# A nanobody interface with HPr

The target was the bacterial phosphocarrier protein HPr: MVETTVVIKNKVGLHARPASMFVQTAARFQSQVQVLHGDKKANAKSIMGVLKLGAAPGDTLILRAEGEDAENAVNALAELIERKFDEEE

The starting nanobody, numbered sequentially along its chain, was: QVQLVESGGGVVQPGRSLRLSCAASGFTFSDYGMGWYRQAPGKQRELVAYINKAGSRIRYADSVKGRFTISRDNSKNTMYLQMNSLKPEDTAVYYCARKDVEPGGKDYWGQGTQVTVSS

A model of the two together, with the target as the first chain:
Amino acid sequence: MVETTVVIKNKVGLHARPASMFVQTAARFQSQVQVLHGDKKANAKSIMGVLKLGAAPGDTLILRAEGEDAENAVNALAELIERKFDEEE
Amino acid sequence: QVQLVESGGGVVQPGRSLRLSCAASGFTFSDYGMGWYRQAPGKQRELVAYINKAGSRIRYADSVKGRFTISRDNSKNTMYLQMNSLKPEDTAVYYCARKDVEPGGKDYWGQGTQVTVSS
């Protein structure tokens, strides 16, 4: 089990296009990935689950993965968040 | 080709400090997250510390929190591990690793540097 903490920095948070990019990125990995936001958790590969997290700018997420590529998965998702889902300013 | 060369290991008494360096070449260092791992005789290799490409997200193993500090200087293609308050349990070969974010991607490893903490 691999875990990392990341802060949402894009202006719209984990909605619409960012949420889709997040789920699509997570789906590339064999590992099971959970996203924790406060008391909520979701399967990172479920668009409905991710949208229900209600993650907004400034919120902290915990990315938690298990599997052969778990380290790569959490690092890839964290990097996507850190580059603000390639959003224009 | 990717090359990672660790240095700074040695034999020290408990409570002393060592600073490890990992010199990287053959790739764009600032594009990759990096890690320090260690392997003691008869044990599996374990993560000691991870640092992302920007140096802004860092993770430590619980056993080294508060004693070890990972850092990087992207202008020098070098990663560091400052190891303070060393304990005999820290005795291991320490490896520098380039971490991947691609599915099925491979990590690249250095040759390792021995750290021995003994009275």

Every structure and outcome below reflects a computational prediction, not a laboratory measurement.

## CDR2 and CDR3 on the HPr helices

The first mutant combined Y50K and R57F in the nanobody's CDR2. Y50 had rested against target N75, while R57 had lain along target A78 and E82, forming a salt bridge with the latter. The pair was predicted to be strongly deleterious. The nanobody could no longer be placed reliably on HPr, and the loss could not be assigned to either substitution. The starting design remained the incumbent, the best design so far and the parent of the next mutant.

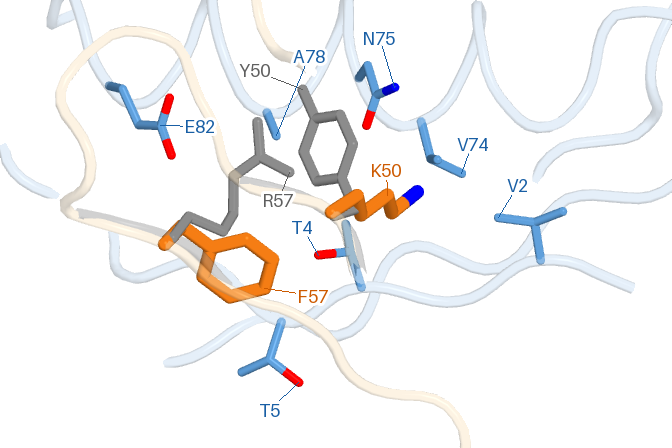
R57F and Y50K are overlaid on the earlier pose near target T4, N75, A78 and E82, with old side chains gray, new ones orange and target residues blue. Throughout, dashed lines are the polar contacts of just the one model drawn; the text goes by what most predictions agree on, which may be fewer bonds.

In CDR3, P103E replaced a proline that sat against target R28 and F29. The result was a large predicted loss, with no dependable binding geometry. Glutamate might have paired with the target arginine, but the proline's nonpolar ring and its restraint on the loop probably mattered more.

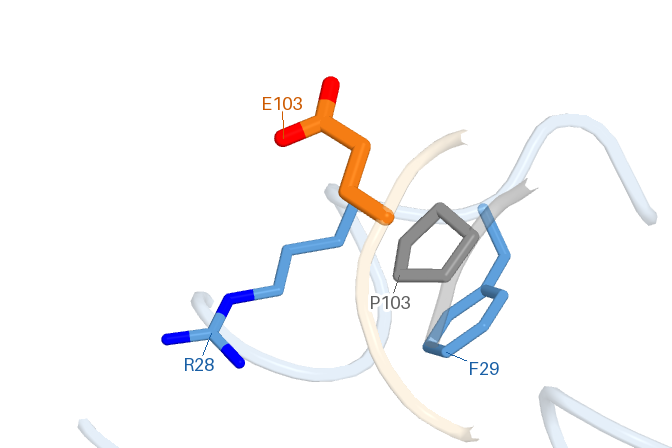
P103E is shown beside target R28 and F29.

R57W and P103D together changed the arginine on target A78 and E82 and the proline on target R28 and F29. The modelled interaction became much weaker, and its arrangement was uncertain. An acid at binder position 103 may again have been costly, so this said little about tryptophan itself.

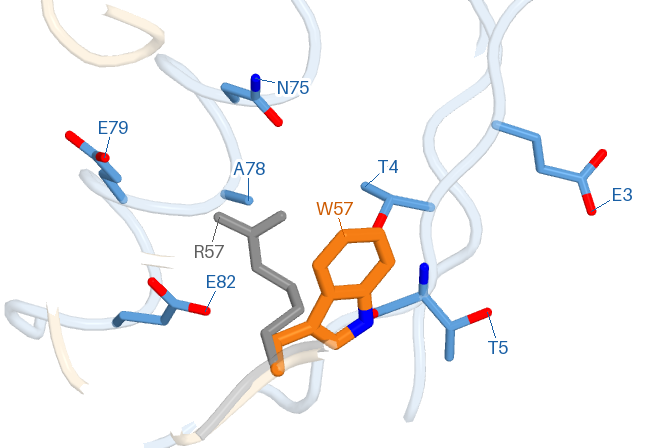
R57W is superimposed on the earlier pose, near target T4, A78, E79 and E82.

D100S removed a negative charge from a CDR3 residue that only grazed target N72. This was predicted to be beneficial, and the mutant became the incumbent. Serine also just grazed N72. Elsewhere, binder R57 stopped lying against target E82 but kept the salt bridge, binder R59 lost its hydrogen bond to the target E3 backbone, and the binder E102 backbone lost its bond to target N72. These contacts did not explain the gain, though shedding a charge near an acidic target surface may have helped.

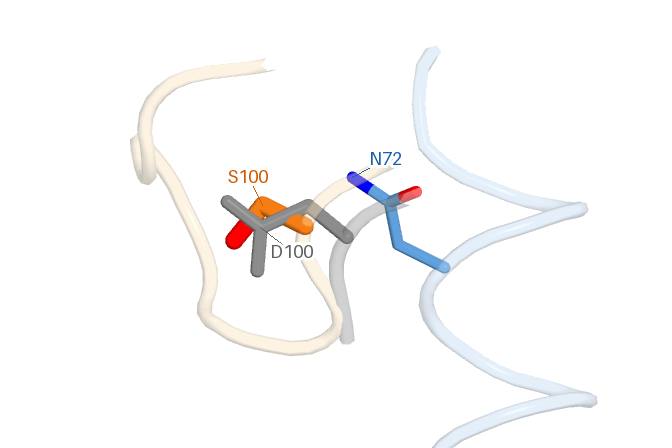
D100S is shown next to target N72.

## Around target E82, R28 and N75

With S100 carried forward, N52K and R57K placed lysines in CDR2. N52 had hydrogen-bonded to target E82, and R57 had paired with that same acid while touching target A78. The predicted effect was strongly negative, and no trustworthy pose emerged. Positive charge near E82 was apparently insufficient without a suitable side-chain shape.

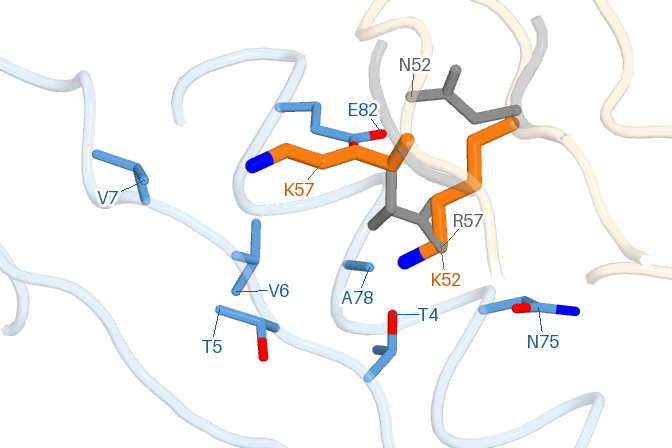
R57K and N52K are laid onto the earlier pose, with target T4, V6, A78 and E82 nearby.

R57P changed only the arginine that met target A78 and E82. This mutant was expected to be a far weaker binder, and its position on HPr was unresolved. Proline has little reach and restricts the backbone, so it may have both vacated the contact and distorted CDR2.

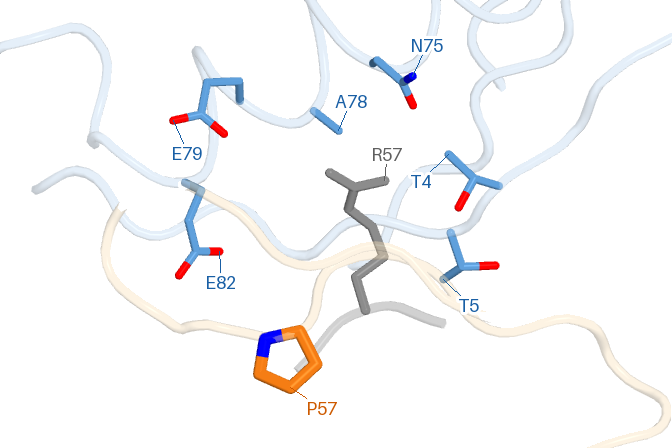
R57P is shown among target T4, N75, A78, E79 and E82.

P103Q put a neutral, polar side chain where proline had leaned on target R28 and F29. It was predicted to be highly deleterious, leaving no reliable contacts to inspect. Because glutamine fared like glutamate, loss of the proline seemed a likelier cause than added charge.

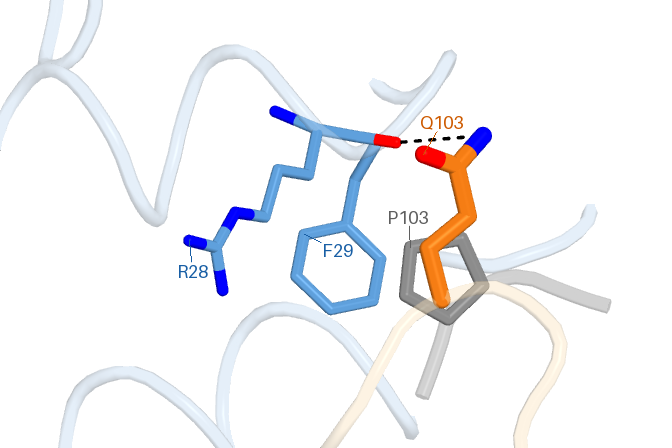
P103Q appears alongside target R28 and F29.

The next mutant paired Y50N, at the tyrosine covering target N75, with E102I, at the glutamate salt-bridged to target R28. A large predicted loss followed, without a settled pose. Asparagine offers less surface than tyrosine and isoleucine cannot form an ion pair, so either could have contributed.

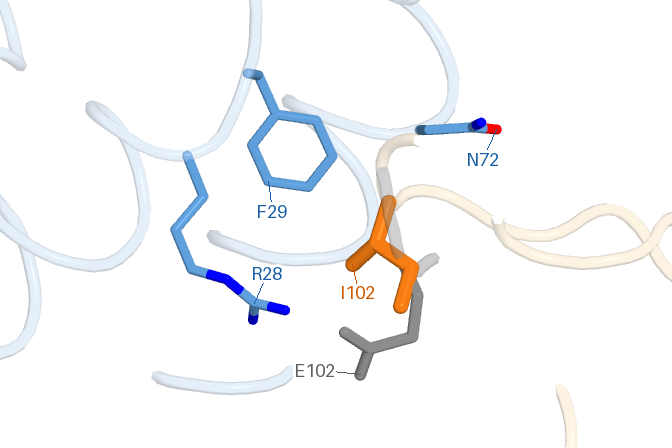
E102I is overlaid on the earlier pose beside target R28, F29 and N72.

Y50I exchanged the aromatic ring against target N75 for a branched aliphatic group. The modelled interaction weakened sharply, and the nanobody's placement became doubtful. Hydrophobicity alone seemed inadequate, perhaps because a flat ring fits better against the target's planar amide.

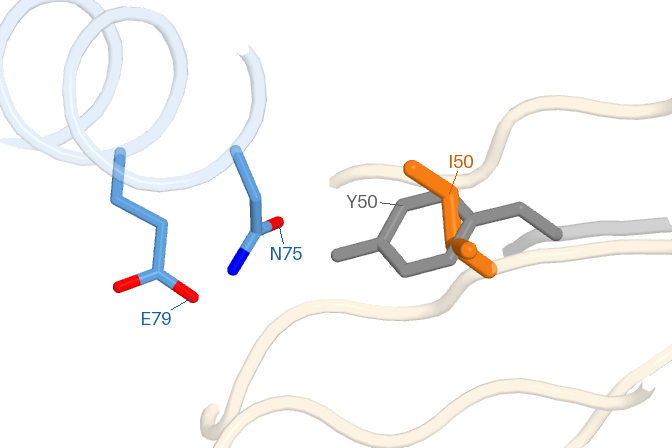
Y50I is shown with target N75 and E79.

## The HPr strand and neighboring helix

N52I and R59G altered CDR2 at both ends of its contact patch. N52 had hydrogen-bonded to target E82, while R59 in the incumbent touched target V2 and hydrogen-bonded to target N75. The combination was predicted to be severely deleterious, and no credible complex was obtained. Neither new residue could supply a side-chain hydrogen bond, a plausible cost at either site.

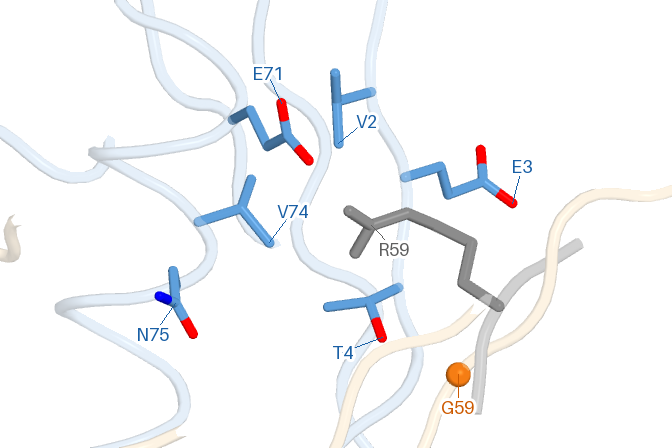
R59G is shown near target V2, E3, T4 and N75.

R59Y came with V101A, replacing the arginine on target V2 and N75 and shortening the CDR3 valine on target N75 and A76. The mutant was expected to bind much more weakly. Its geometry was uncertain, but disturbing the surroundings of target N75 from both loops may have been responsible.

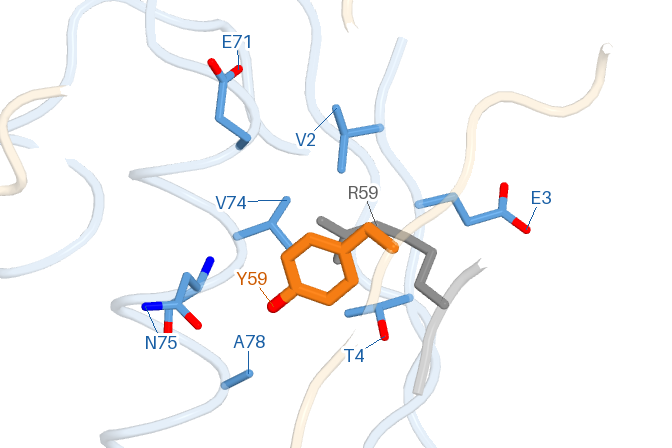
R59Y appears with target V2, T4, V74 and N75.

R57F was then combined with V101L. The arginine had touched target A78 and paired with target E82, and the valine had covered target N75 and A76. This brought a predicted gain, and both substitutions joined S100 in the new incumbent.

Binder F57 nestled among target T4 and V6 on the strand and A78 and E82 on the helix. Binder L101 kept the valine's contacts and extended to target E79. Nearby, binder N52 switched its hydrogen bond from target E82 to E79, binder S56 gained one to target E82, and binder R59 settled against target T4. Broader nonpolar contact and rearranged hydrogen bonds plausibly outweighed the lost salt bridge, although neither substitution could be credited alone. R57F had also appeared with Y50K, showing how little a double mutant may reveal about one of its members.

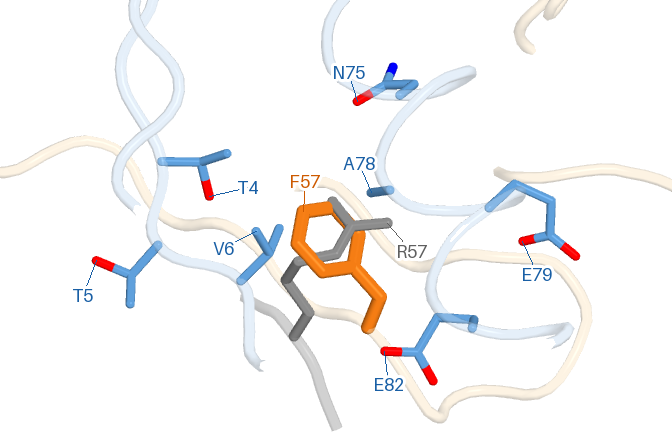
R57F is shown with target T4, V6, A78, E79 and E82.

## The helix face from target N72 to E82

S56G and L101P changed the serine bonded to target E82 and the leucine spanning target N75, A76 and E79. The predicted effect was negative. Glycine scarcely reached E82, and proline had no consistent target contact. Binder F57 also lost its contact with target E82, and the bond from the binder E102 backbone to target N72, present again in the incumbent, disappeared. Losing the hydroxyl, the leucine's reach or both could have explained the result.

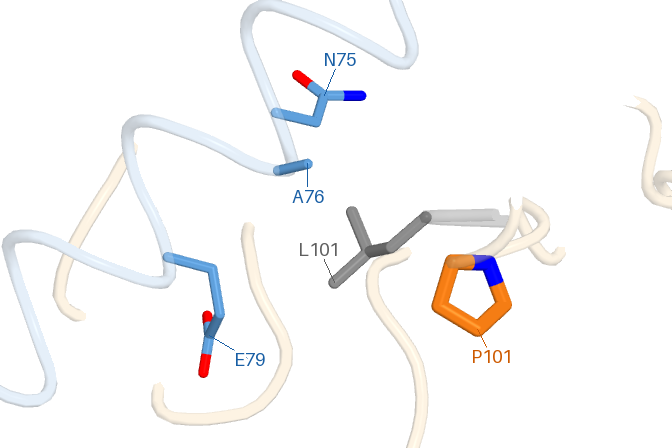
L101P is shown beside target N75, A76 and E79.

S100D and L101V restored the starting CDR3 while retaining F57. Serine had only skimmed target N72, whereas leucine had lain across target N75, A76 and E79. The modelled interaction got far weaker. Aspartate remained marginal to N72, valine kept N75 and A76 but missed E79, and the binder E102 backbone lost its bond to target N72. This agreed with the earlier preference for serine, while leaving the leucine's separate contribution unknown.

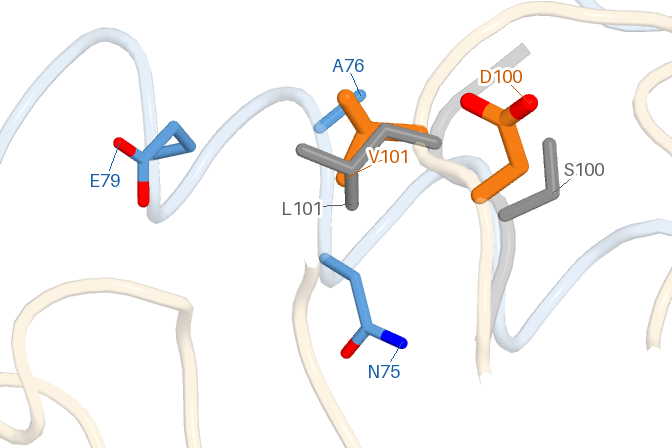
L101V and S100D appear with target N75, A76 and E79.

N52S shortened the CDR2 side chain that hydrogen-bonded to target E79. This mutant was expected to be a weaker binder. Serine touched E79 and bonded to target E82, binder Y50 gained a hydrogen bond to E79, and the backbones of binder S56 and F57 bonded to E82. However, F57 no longer rested against E82, and the binder E102 backbone bond to target N72 was lost. The added polar contacts apparently did not compensate for the altered fit.

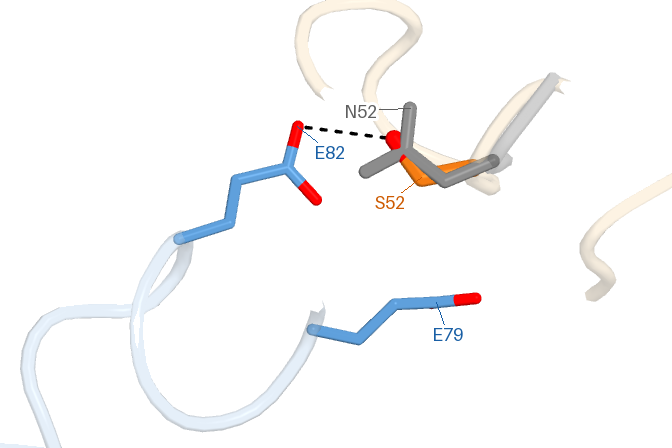
N52S is shown next to target E79 and E82.

S100G removed the side chain that lightly brushed target N72. The predicted loss was large. Glycine stayed at the fringe of N72, but binder L101 lost contact with target A76. Extra flexibility may have unsettled CDR3. With both glycine and aspartate disfavored, serine seemed to matter more for the loop's shape than for direct contact.

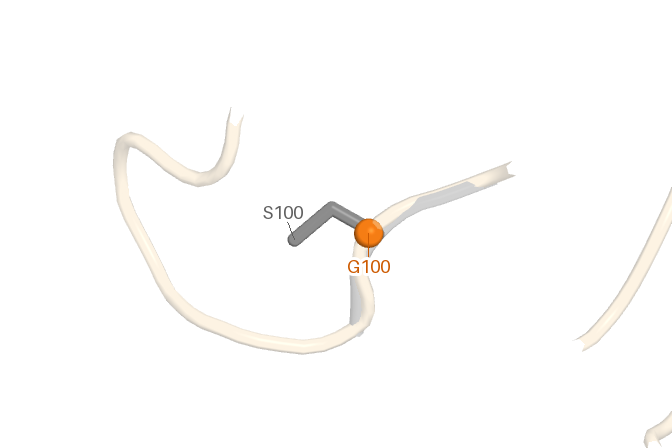
S100G is shown with no target residue close enough to be drawn.

## The flanks and center of the interface

E102G replaced the glutamate that formed a salt bridge with target R28 and, through its backbone, a hydrogen bond with target N72. It was predicted to be strongly deleterious. Glycine made only glancing contact with target R28, F29 and N72, and binder R59 came away from target T4. The missing ion pair was a likely cause, possibly compounded by a looser loop.

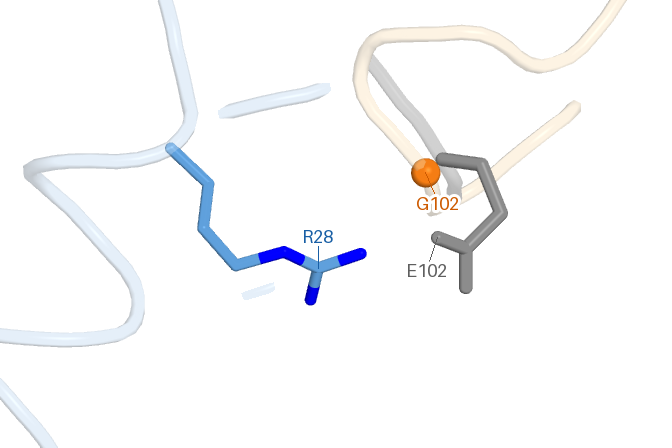
E102G is shown beside target R28.

S56H and F57S changed the serine bonded to target E82 and the ring lodged among target T4, V6, A78 and E82. The modelled interaction became much weaker. Histidine retained a hydrogen bond to E82 and also lay against it, but binder S57 hardly reached that residue, and the binder E102 backbone bond to target N72 vanished. The contacts pointed toward loss of the ring, though histidine was not tested separately.

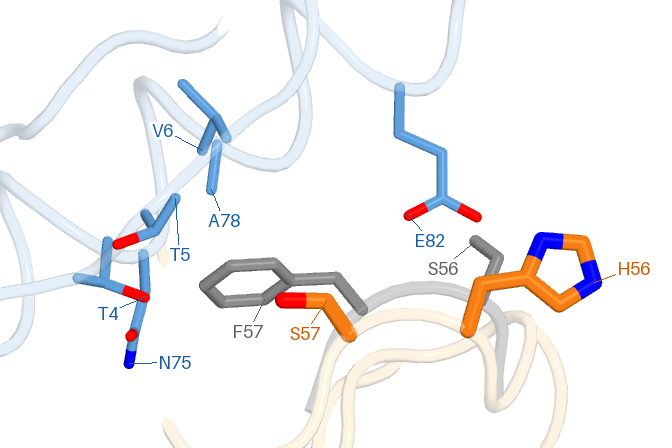
F57S and S56H appear near target T4, V6, A78 and E82.

Y50A trimmed the tyrosine on target N75 to a methyl side chain. The predicted effect was strongly negative, with no well-defined pose. Together with Y50I, this suggested that the position depended on tyrosine's broad ring, its hydroxyl or both.

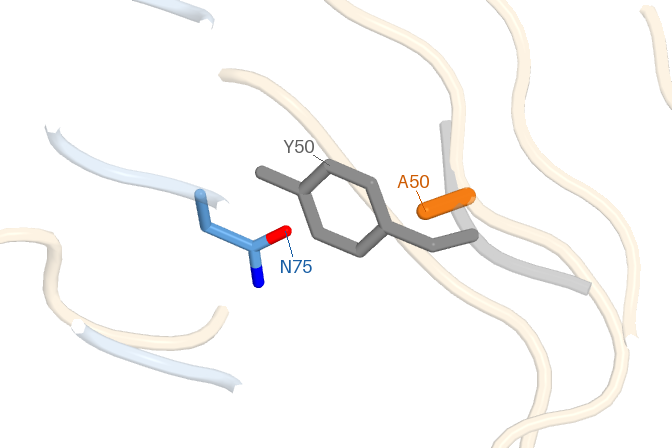
Y50A is shown next to target N75.

## The whole interface

The best design carried R57F, D100S and V101L. It was expected to be a much stronger binder than the starting nanobody, although confidence in its modelled interface was only moderate.

Its sequence was: QVQLVESGGGVVQPGRSLRLSCAASGFTFSDYGMGWYRQAPGKQRELVAYINKAGSFIRYADSVKGRFTISRDNSKNTMYLQMNSLKPEDTAVYYCARKSLEPGGKDYWGQGTQVTVSS

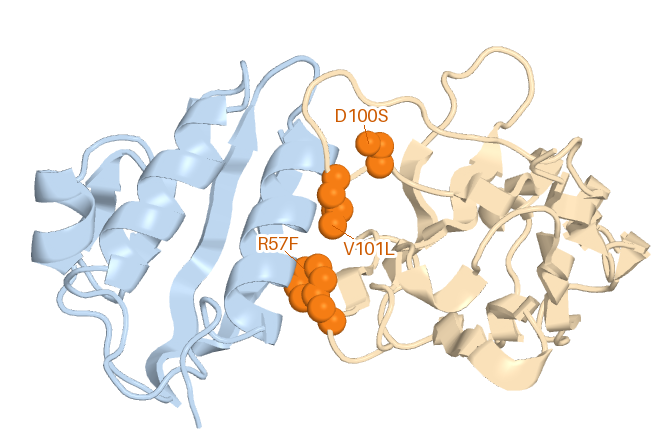
The final complex is shown with HPr in pale blue, the nanobody in pale orange and the side chains that differ from the start as orange spheres.

The predictions favored a binder that covered the HPr helix from N75 to E82 with aromatic and aliphatic side chains. Binder Y50 lay on target N75, F57 bridged that helix and the strand bearing target T4 and V6, and L101 reached across target N75, A76 and E79, with the last two supported as a pair. In CDR3, the predictions also preferred a small, neutral serine at 100, a glutamate at 102 to pair with target R28, and a proline at 103 against target R28 and F29.

Polar contacts surrounded this core: binder N52 with target E79, binder S56 with target E82, and binder R59 with target N75, although positions 56 and 59 were changed only in combinations. Binder Y37 and K99 engaged target E71, and binder K53 touched target E79, but none of these was varied.

The predictions argued against aliphatic replacements for binder Y50, serine at 52, proline at 57, glycine or aspartate at 100, glycine at 102 and polar replacements for P103. Neither extra positive charge near the target's acids nor extra hydrogen bonds guaranteed a predicted gain. This surface appeared to favor close-fitting side chains on loops that kept their shape.